# Designing a minibinder against a Bacteroidota endonuclease domain-containing protein

The target is an endonuclease domain-containing protein from Bacteroidota.

Target sequence: MKTIIYGMKPTRKTMHLGASPAIFKFAQQLRENPTPAEEILWEHLRDRKMEDVKFRFQHPFRKYVGDFYSQELKFVVELDGHHHEEKLQKFSDEDRTEVLKADGIYILRFSNEDVLFRLSETLVKIKDEVQRLKLDKVKNK

Starting binder sequence: MKSIVEKAIEEIEELIKELEKEGKPDHKEIIDVLRRMLSFLKENGNEERAKNYLKVIEKIKKRLQ

Predicted complex (target, then binder):
């Protein structure tokens, strides 16, 4: 993939797609008190453990926070239940999905139960998607 | 006098011990999950995390019934 350069293109805006200070603060709060499923999955994704890909935990972009985000692959892994219905005053799941797809961000969703009870299967599915996206990146160079 | 963090640690330890005593092969993955939860609480536990962990422990117990 060739990067298009338009004089001055802020890296922070590319990484966070214009996320507001409020979204950054929300991301920080989520990082400070992860759920058990989030901590377990993060242990397997952090430090480039998954196919040498960098993931970021609770990454702010636009009006959302992605649970596990790879900028290199434009790929987010989401744990269902991170956004409860009672937190809809921030954003709806439908708006989030449409915005992310429009930005070319690939989404893979799991339940907390997938991580807690089917961890090996969950990791295989993530690995498969990472491998596919890495191949797509190489082809589009 | 036990904190909620200490109570959560003890509940996880007891559940692991029970599952290991049963020795069922299909419990191996959930034991690994419980051991990771135990490590997280011991390293960085607080009251909020402990409360969330106790809720997950109850879900695990119900699933294993």
């Amino acid at each position: 993939m060739k990067t298009i350069i338009y004089g001055m293109k802020p890296t922070r805006k590319t990484m966070h797609l214009g996320a507001s200070p409020a979204i950054f603060k929300f991301a920080q709060q989520l990082r400070e008190n992860p759920t058990p499923a989030e901590e377990i999955l993060w242990e397997h994704l952090r430090d480039r453990k998954m196919e040498d890909v960098k993931f970021r935990f609770q990454h702010p972009f636009r009006k959302y926070v992605g649970d596990f985000y790879s900028q290199e692959l434009k790929f987010v892994v989401e744990l269902d239940g991170h956004h409860h219905e009672e937190k809809l005053q921030k954003f709806s799941d439908e708006d989030r999905t449409e915005v992310l797809k429009a930005d070319g961000i690939y989404i893979l969703r799991f339940s907390n139960e997938d991580v807690l009870f089917r961890l090996s299967e969950t990791l295989v599915k993530i690995k498969d998607e990472v491998q596919r996206l890495k191949l797509d990146k190489v082809k589009n160079k | 006098m036990k904190s909620i963090v200490e109570k959560a640690i003890e509940e996880i330890e007891e559940l692991i011990k029970e599952l290991e005593k049963e020795g069922k092969p299909d419990h191996k993955e959930i034991i690994d999950v419980l051991r990771r939860m135990l490590s997280f609480l011991k390293e960085n536990g607080n009251e909020e995390r402990a409360k969330n962990y106790l809720k997950v422990i109850e879900k695990i117990k119900k699933r294993l019934q």

Every structure described here, and every gain, loss or lack of change, is a computed estimate rather than a measurement.

## R to L at position 49, R to A at position 63

What happens when two arginines in the binder's third helix give way to leucine and alanine? The mutant underperforms the starting design in silico. Both swaps remove positive charge, but neither sequence can be placed reliably on the target, so no contact explains the decline. The starting design remains the best design so far.

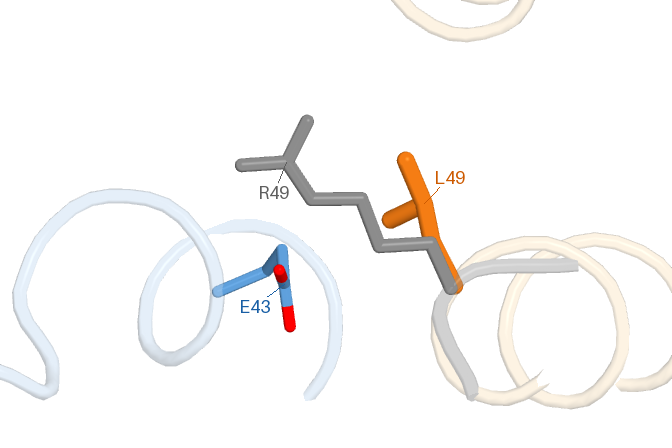
R to L at position 49 near target E43, with the old binder laid onto the new pose; in close-ups the old side chain is gray, the new one orange and the target's residues blue. The close-ups each come from a single predicted structure, whose polar contacts are dashed; only those that persist from model to model count as bonds in the text.

## N to L at position 46, V to K at position 56

Does it help to make a binder loop residue hydrophobic and a third-helix valine charged? Computed binding goes down, and the swaps are dropped. The binding mode is still uncertain, leaving no basis for blaming one swap over the other.

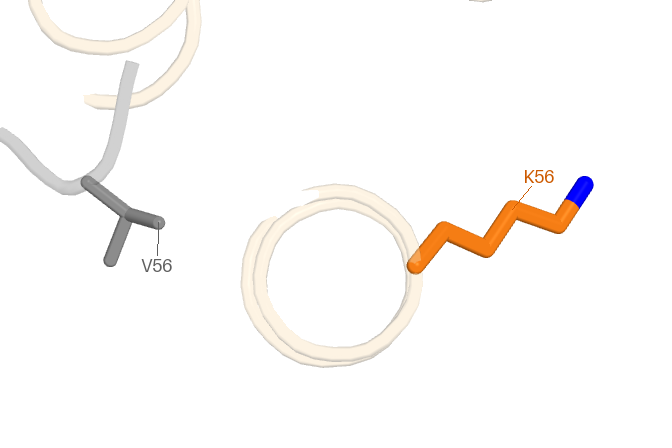
V to K at position 56, with the old binder laid onto the new pose and no target residue close enough to draw.

## I to M at position 30, F to R at position 40

How does the second helix take a flexible methionine and a charged arginine? This mutant is expected to be a weaker binder and is set aside. It gives up a branched side chain and an aromatic ring, but without a dependable pose the effect cannot be traced to the interface.

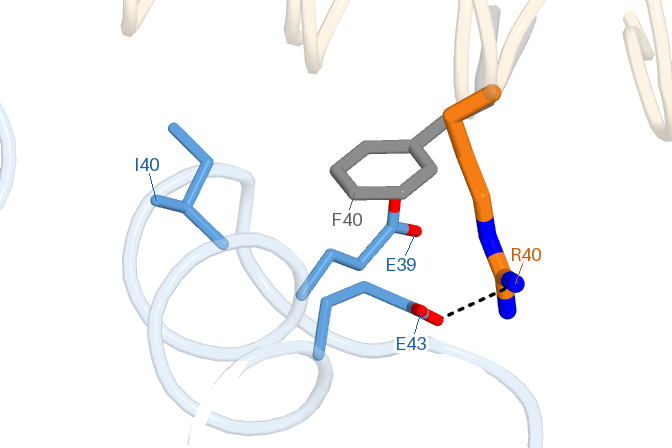
F to R at position 40, with target E39, I40 and E43.

## R to K at position 49, I to K at position 60

What do two new lysines do in the third helix? The predicted effect is negative, so neither stays. One swap preserves a charge, while the other puts charge in place of a hydrophobic side chain. Where the binder sits remains unresolved.

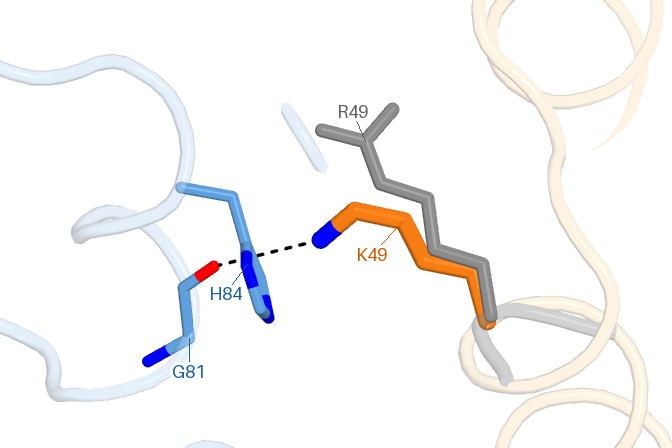
R to K at position 49 near target G81 and H84, with the old binder laid onto the new pose.

## Y to F at position 53, R to Q at position 63

Can the third helix spare a hydroxyl group and a positive charge? The pair is predicted to destabilize the complex and is discarded. Phenylalanine keeps the ring and glutamine stays polar, yet these mild changes bring no trustworthy pose from which to read a cause.

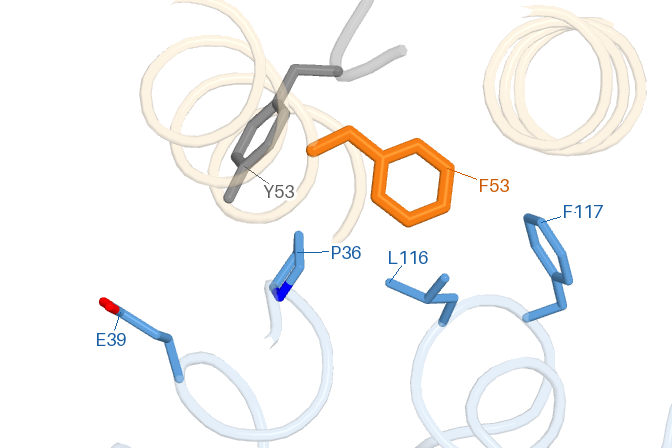
Y to F at position 53, with target P36, E39, L116 and F117.

## Y to A at position 53, R to V at position 63

What if the same two positions become small and nonpolar? Computed binding falls below that of the starting design, which is retained. The ring and the long charged side chain are both gone, and the placement is again too doubtful to explain the result.

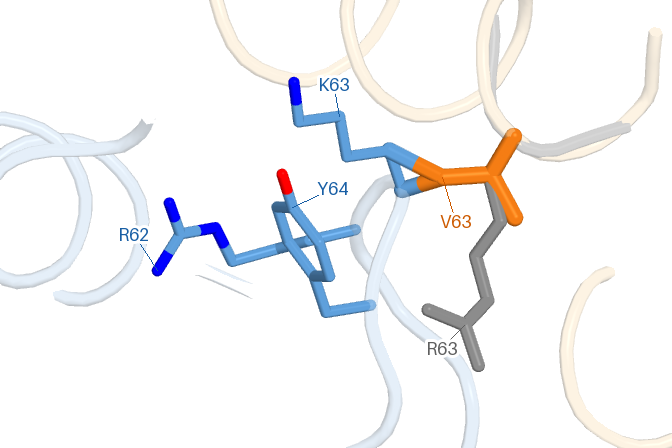
R to V at position 63 near target R62, K63 and Y64, with the old binder laid onto the new pose.

## E to M at position 29, Y to W at position 53

Would more hydrophobic surface on the second and third helices help? The mutant underperforms in silico and is not kept. Methionine and tryptophan can both fill pockets, but no well-defined complex emerges to show them doing so.

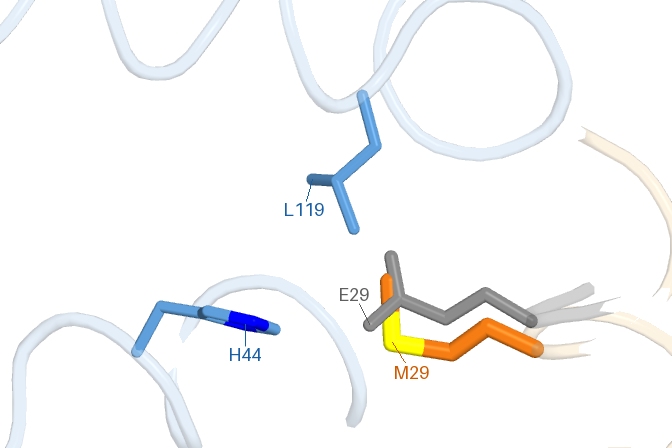
E to M at position 29 near target H44 and L119, with the old binder laid onto the new pose.

## E to D at position 29, I to S at position 30

What comes of shortening two neighbors in the second helix? Computed binding goes up sharply, and this mutant becomes the best design so far.

A credible pose now appears. Binder D29 lies against target R118, L119 and S120, forming hydrogen bonds with the backbone of L119 and S120 and with the S120 side chain. Here a target loop runs into a helix, and the exposed backbone NH groups at a helix's start are natural partners for a carboxylate. Binder S30 has no lasting contact with the target, though it could influence how the binder's helices settle. The swaps arrive together, so neither can claim the gain alone.

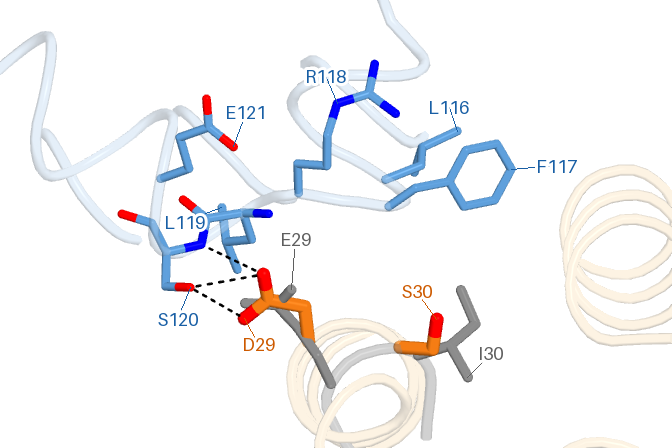
E to D at position 29 and I to S at position 30, with target L116, F117, R118, L119, S120 and E121.

## R to I at position 36, R to E at position 49

What follows when a second-helix arginine turns hydrophobic and a third-helix arginine turns acidic? The mutant is expected to be a much weaker binder and is rejected.

Binder R36 rests against target I40 and E43 and forms a salt bridge with E43; isoleucine keeps only the I40 contact. Binder R49 forms a salt bridge with target E39, whereas E49 brings a like charge close to it. The pose also shifts. Losing both ion pairs and adding repulsion plausibly explains the drop on this acidic helix face.

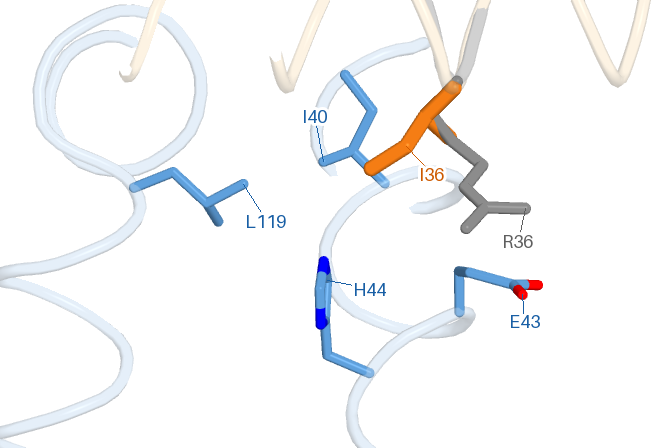
R to I at position 36, with target I40, E43, H44 and L119.

## M to A at position 37, Y to F at position 53

How does the binder fare with a trimmed methionine in its second helix and a tyrosine stripped of its hydroxyl in the third? The predicted effect is strongly negative, and the swaps are abandoned.

The mutant can no longer be positioned with confidence. In the best design so far, binder M37 just grazes target I40, while Y53 lies against target P36 and E39 and hydrogen-bonds to E39. Phenylalanine cannot make that bond, and alanine may leave a cavity. Either loss could contribute.

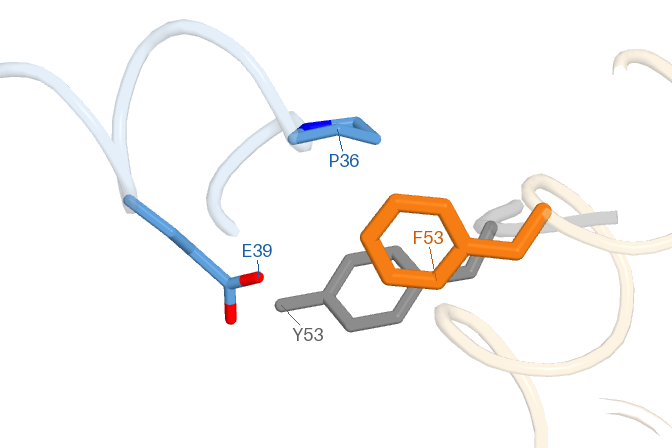
Y to F at position 53 near target P36 and E39, with the mutant laid onto the earlier design's pose.

## F to Y at position 40, K to L at position 59

What about adding a hydroxyl in the second helix and removing a charge in the third? These swaps are predicted to destabilize the complex greatly, so both are left behind.

Binder F40 spans target E39, I40 and E43. Tyrosine gains a hydrogen bond to the E39 backbone and stays against that residue, but loses I40 and E43. Binder K59 brushes target E113 and F117, while leucine brushes only F117. The new hydrogen bond apparently fails to repay the lost packing, though the two swaps are not separated.

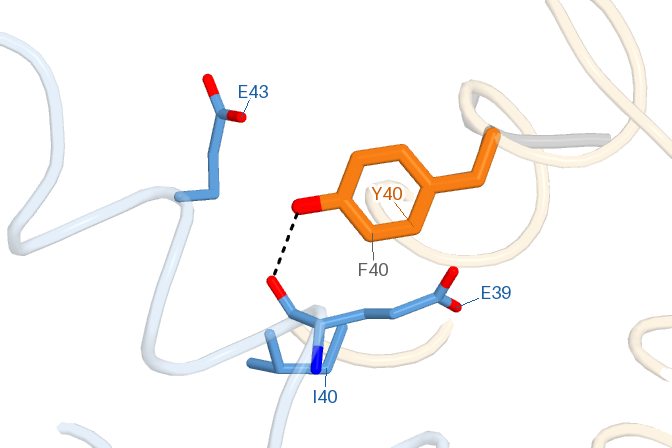
F to Y at position 40, with target E39, I40 and E43.

## D to T at position 32, M to L at position 37

How do threonine and leucine suit the second helix? The mutant outperforms the best design so far in silico and takes its place.

Binder D32 has no consistent partner, but T32 settles against target L119. At position 37, methionine's faint touch on target I40 becomes firmer packing with leucine, although binder R36 loses its own contact with I40. Both new side chains offer nonpolar surface to hydrophobic target residues, a likely reason for the pair's gain.

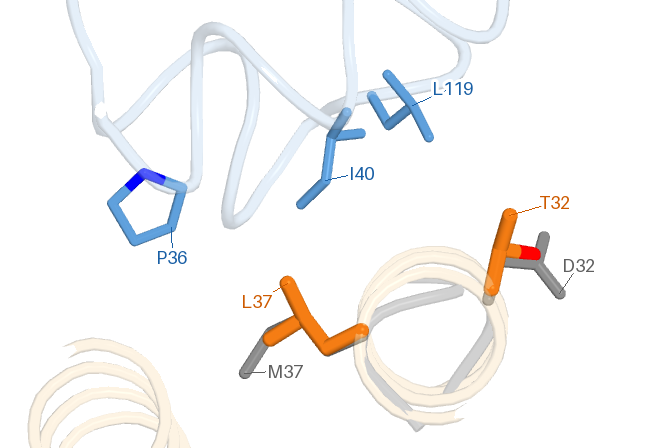
M to L at position 37 and D to T at position 32, with target P36, I40 and L119.

## D to S at position 29, N to F at position 52

What is the effect of a serine in the second helix together with a phenylalanine in the third? Computed binding drops steeply, and neither swap is kept.

The pose becomes unreliable. Serine lacks the charge and reach that binder D29 brings to its hydrogen bonds with target L119 and S120. Meanwhile, a bulky ring replaces N52, which sits against target P36. A lost anchor is a reasonable inference, but crowding at P36 is also possible.

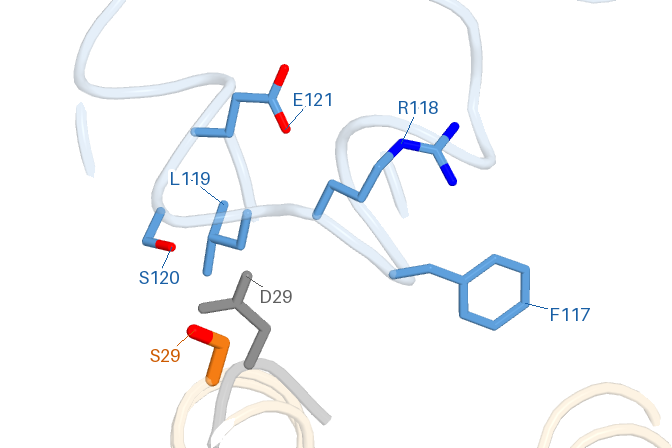
D to S at position 29 near target F117, R118, L119, S120 and E121, with the mutant laid onto the earlier design's pose.

## R to L at position 36, E to R at position 48

What if the second helix loses an arginine and the third gains one? This mutant is expected to be a stronger binder and becomes the best design so far.

Binder R36, which by now touches target E43 and hydrogen-bonds to H44, yields to a leucine that only skims I40, E43 and H44. Binder E48 has no regular target contact, but R48 reaches a target loop, lying against N33 and hydrogen-bonding to it and to the P34 backbone. Arginine's length and hydrogen-bond donors suit such a loop, although the gain belongs to the pair. Since R36 can go here, the earlier failure with I36 and E49 may owe more to the charge reversal at position 49.

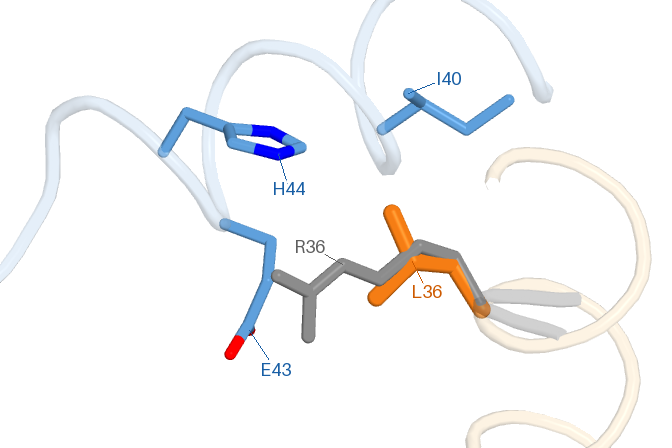
R to L at position 36, with target I40, E43 and H44.

## T to V at position 32, R to H at position 63

Do a valine in the second helix and a histidine late in the third make a difference? Computed binding is essentially unchanged, and the best design so far stands.

Binder T32 now meets target L119 only lightly, as does the similarly shaped valine. Histidine preserves R63's contact with target F117 and removes the like charge near target R118. That relief brings no evident benefit, suggesting the repulsion is minor.

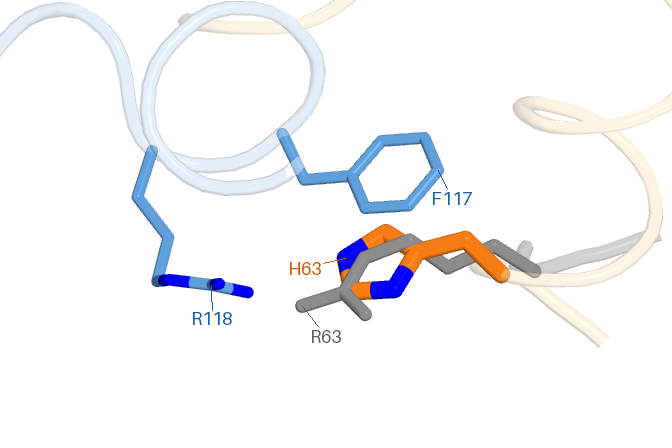
R to H at position 63, with target F117 and R118.

## R to S at position 48, R to K at position 49

How much rests on these adjacent third-helix arginines? The predicted effect is about neutral, and the swaps are not adopted.

Binder S48 loses the contacts with target N33 and P34, while K49 maintains the salt bridge with target E39. A positive charge therefore seems sufficient at position 49 in this pose. The loop hydrogen bonds appear dispensable, a reason not to credit them with the earlier gain.

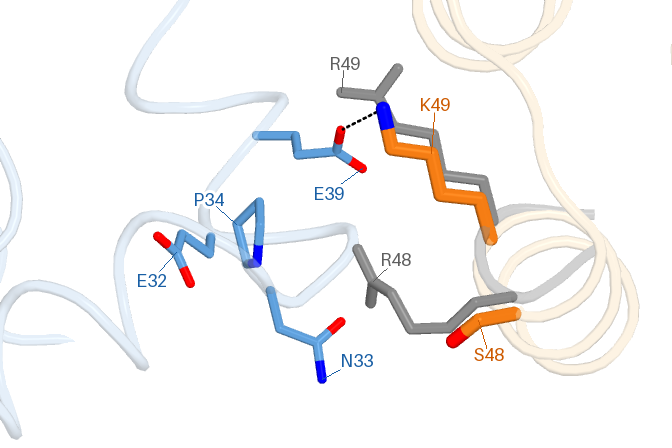
R to S at position 48 and R to K at position 49, with target E32, N33, P34 and E39.

## D to E at position 29, F to H at position 40

What do a longer acid and a more polar ring do in the second helix? The mutant underperforms by a wide margin in silico and is discarded.

Binder E29 preserves the hydrogen bonds to target L119 and S120, but its packing narrows to S120. Histidine retains F40's contact with target E39 and loses I40. Elsewhere, binder V33 parts from target L119, and K59 and I60 part from target F117. Hydrophobic contact thus thins across the interface, which may underlie the decline.

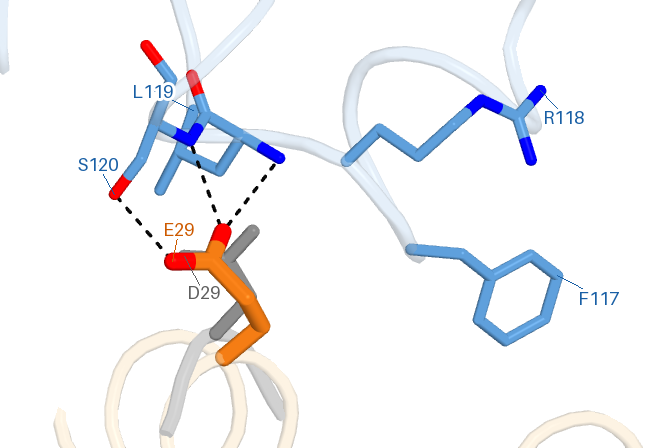
D to E at position 29, with target F117, R118, L119 and S120.

## D to E at position 29, R to F at position 63

And if that same glutamate comes with a phenylalanine late in the third helix? The mutant performs about level with the best design so far in silico and does not replace it.

Binder E29 again holds the hydrogen bonds with reduced packing. F63 lies against target F117, as R63 does, without the like charge near R118. Binder V33 loses target I40, and K59 and I60 again lose F117.

Unless F63 is offsetting a cost, glutamate is tolerable at position 29, which points toward H40 as the previous mutant's problem. The starting design also has E29, so the serine at position 30 may have mattered in establishing the pose.

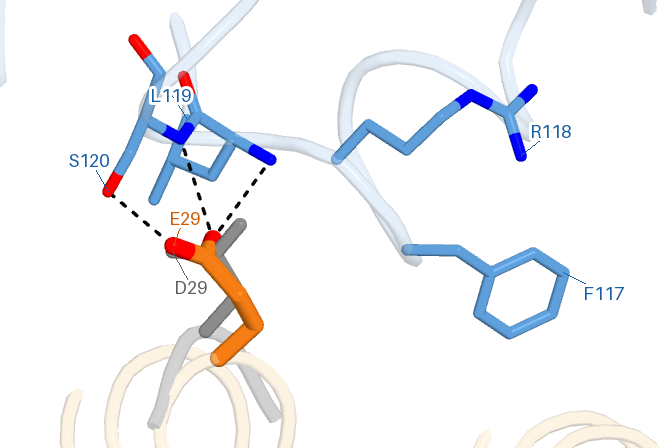
D to E at position 29, with target F117, R118, L119 and S120.

## P to E at position 25, N to M at position 52

What changes with a glutamate early in the second helix and a methionine in the third? The swaps are predicted neither to stabilize nor to destabilize the complex appreciably, and they are not carried forward.

Binder position 25 has no sustained target contact with either side chain. Methionine lies against target P36 just as N52 does, so this spot seems to accept a flexible nonpolar residue. Binder D29 loses contact with target R118, and Y53 its packing against target E39, with little net consequence.

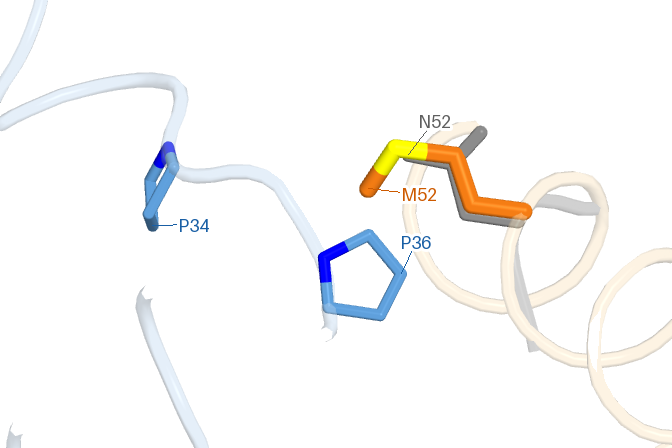
N to M at position 52, with target P34 and P36.

## What the predictions favor for this target

The best design overall carries D29, S30, T32, L36, L37 and R48. It has a confidently modelled interface and is expected to bind far more strongly than the starting design.

Final binder sequence: MKSIVEKAIEEIEELIKELEKEGKPDHKDSITVLRLLLSFLKENGNERRAKNYLKVIEKIKKRLQ

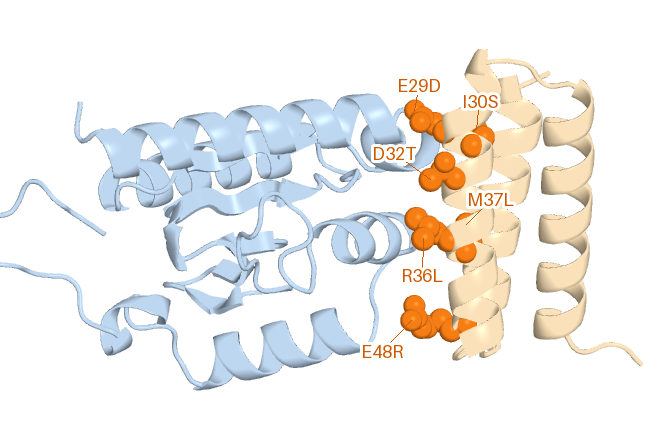
The whole final complex, with the target pale blue, the binder pale orange and side chains that differ from the start as orange spheres.

The predictions favor two binder helices covering a hydrophobic patch made of target P36, I40, L116, F117 and L119. Binder V33 contacts I40, L116 and L119, with L37 and F40 also on I40. Binder V56 meets P36 and L116, while K59, I60 and R63 gather around F117. These positions call for nonpolar surface, whether from hydrophobic residues or the stems of long charged ones.

Around that patch, the favored polar groups are a carboxylate at binder position 29 for target L119 and S120, and a positive charge at 49 and tyrosine at 53 for target E39. Binder positions 32, 48, 52 and 63 show some latitude.

The changes to avoid are an acid at binder position 49, loss of the acid at 29, a more polar ring at 40, and alanine at 37 or loss of the hydroxyl at 53. Each appears in a mutant with much weaker predicted binding, though always alongside a second swap, so each caution remains an inference.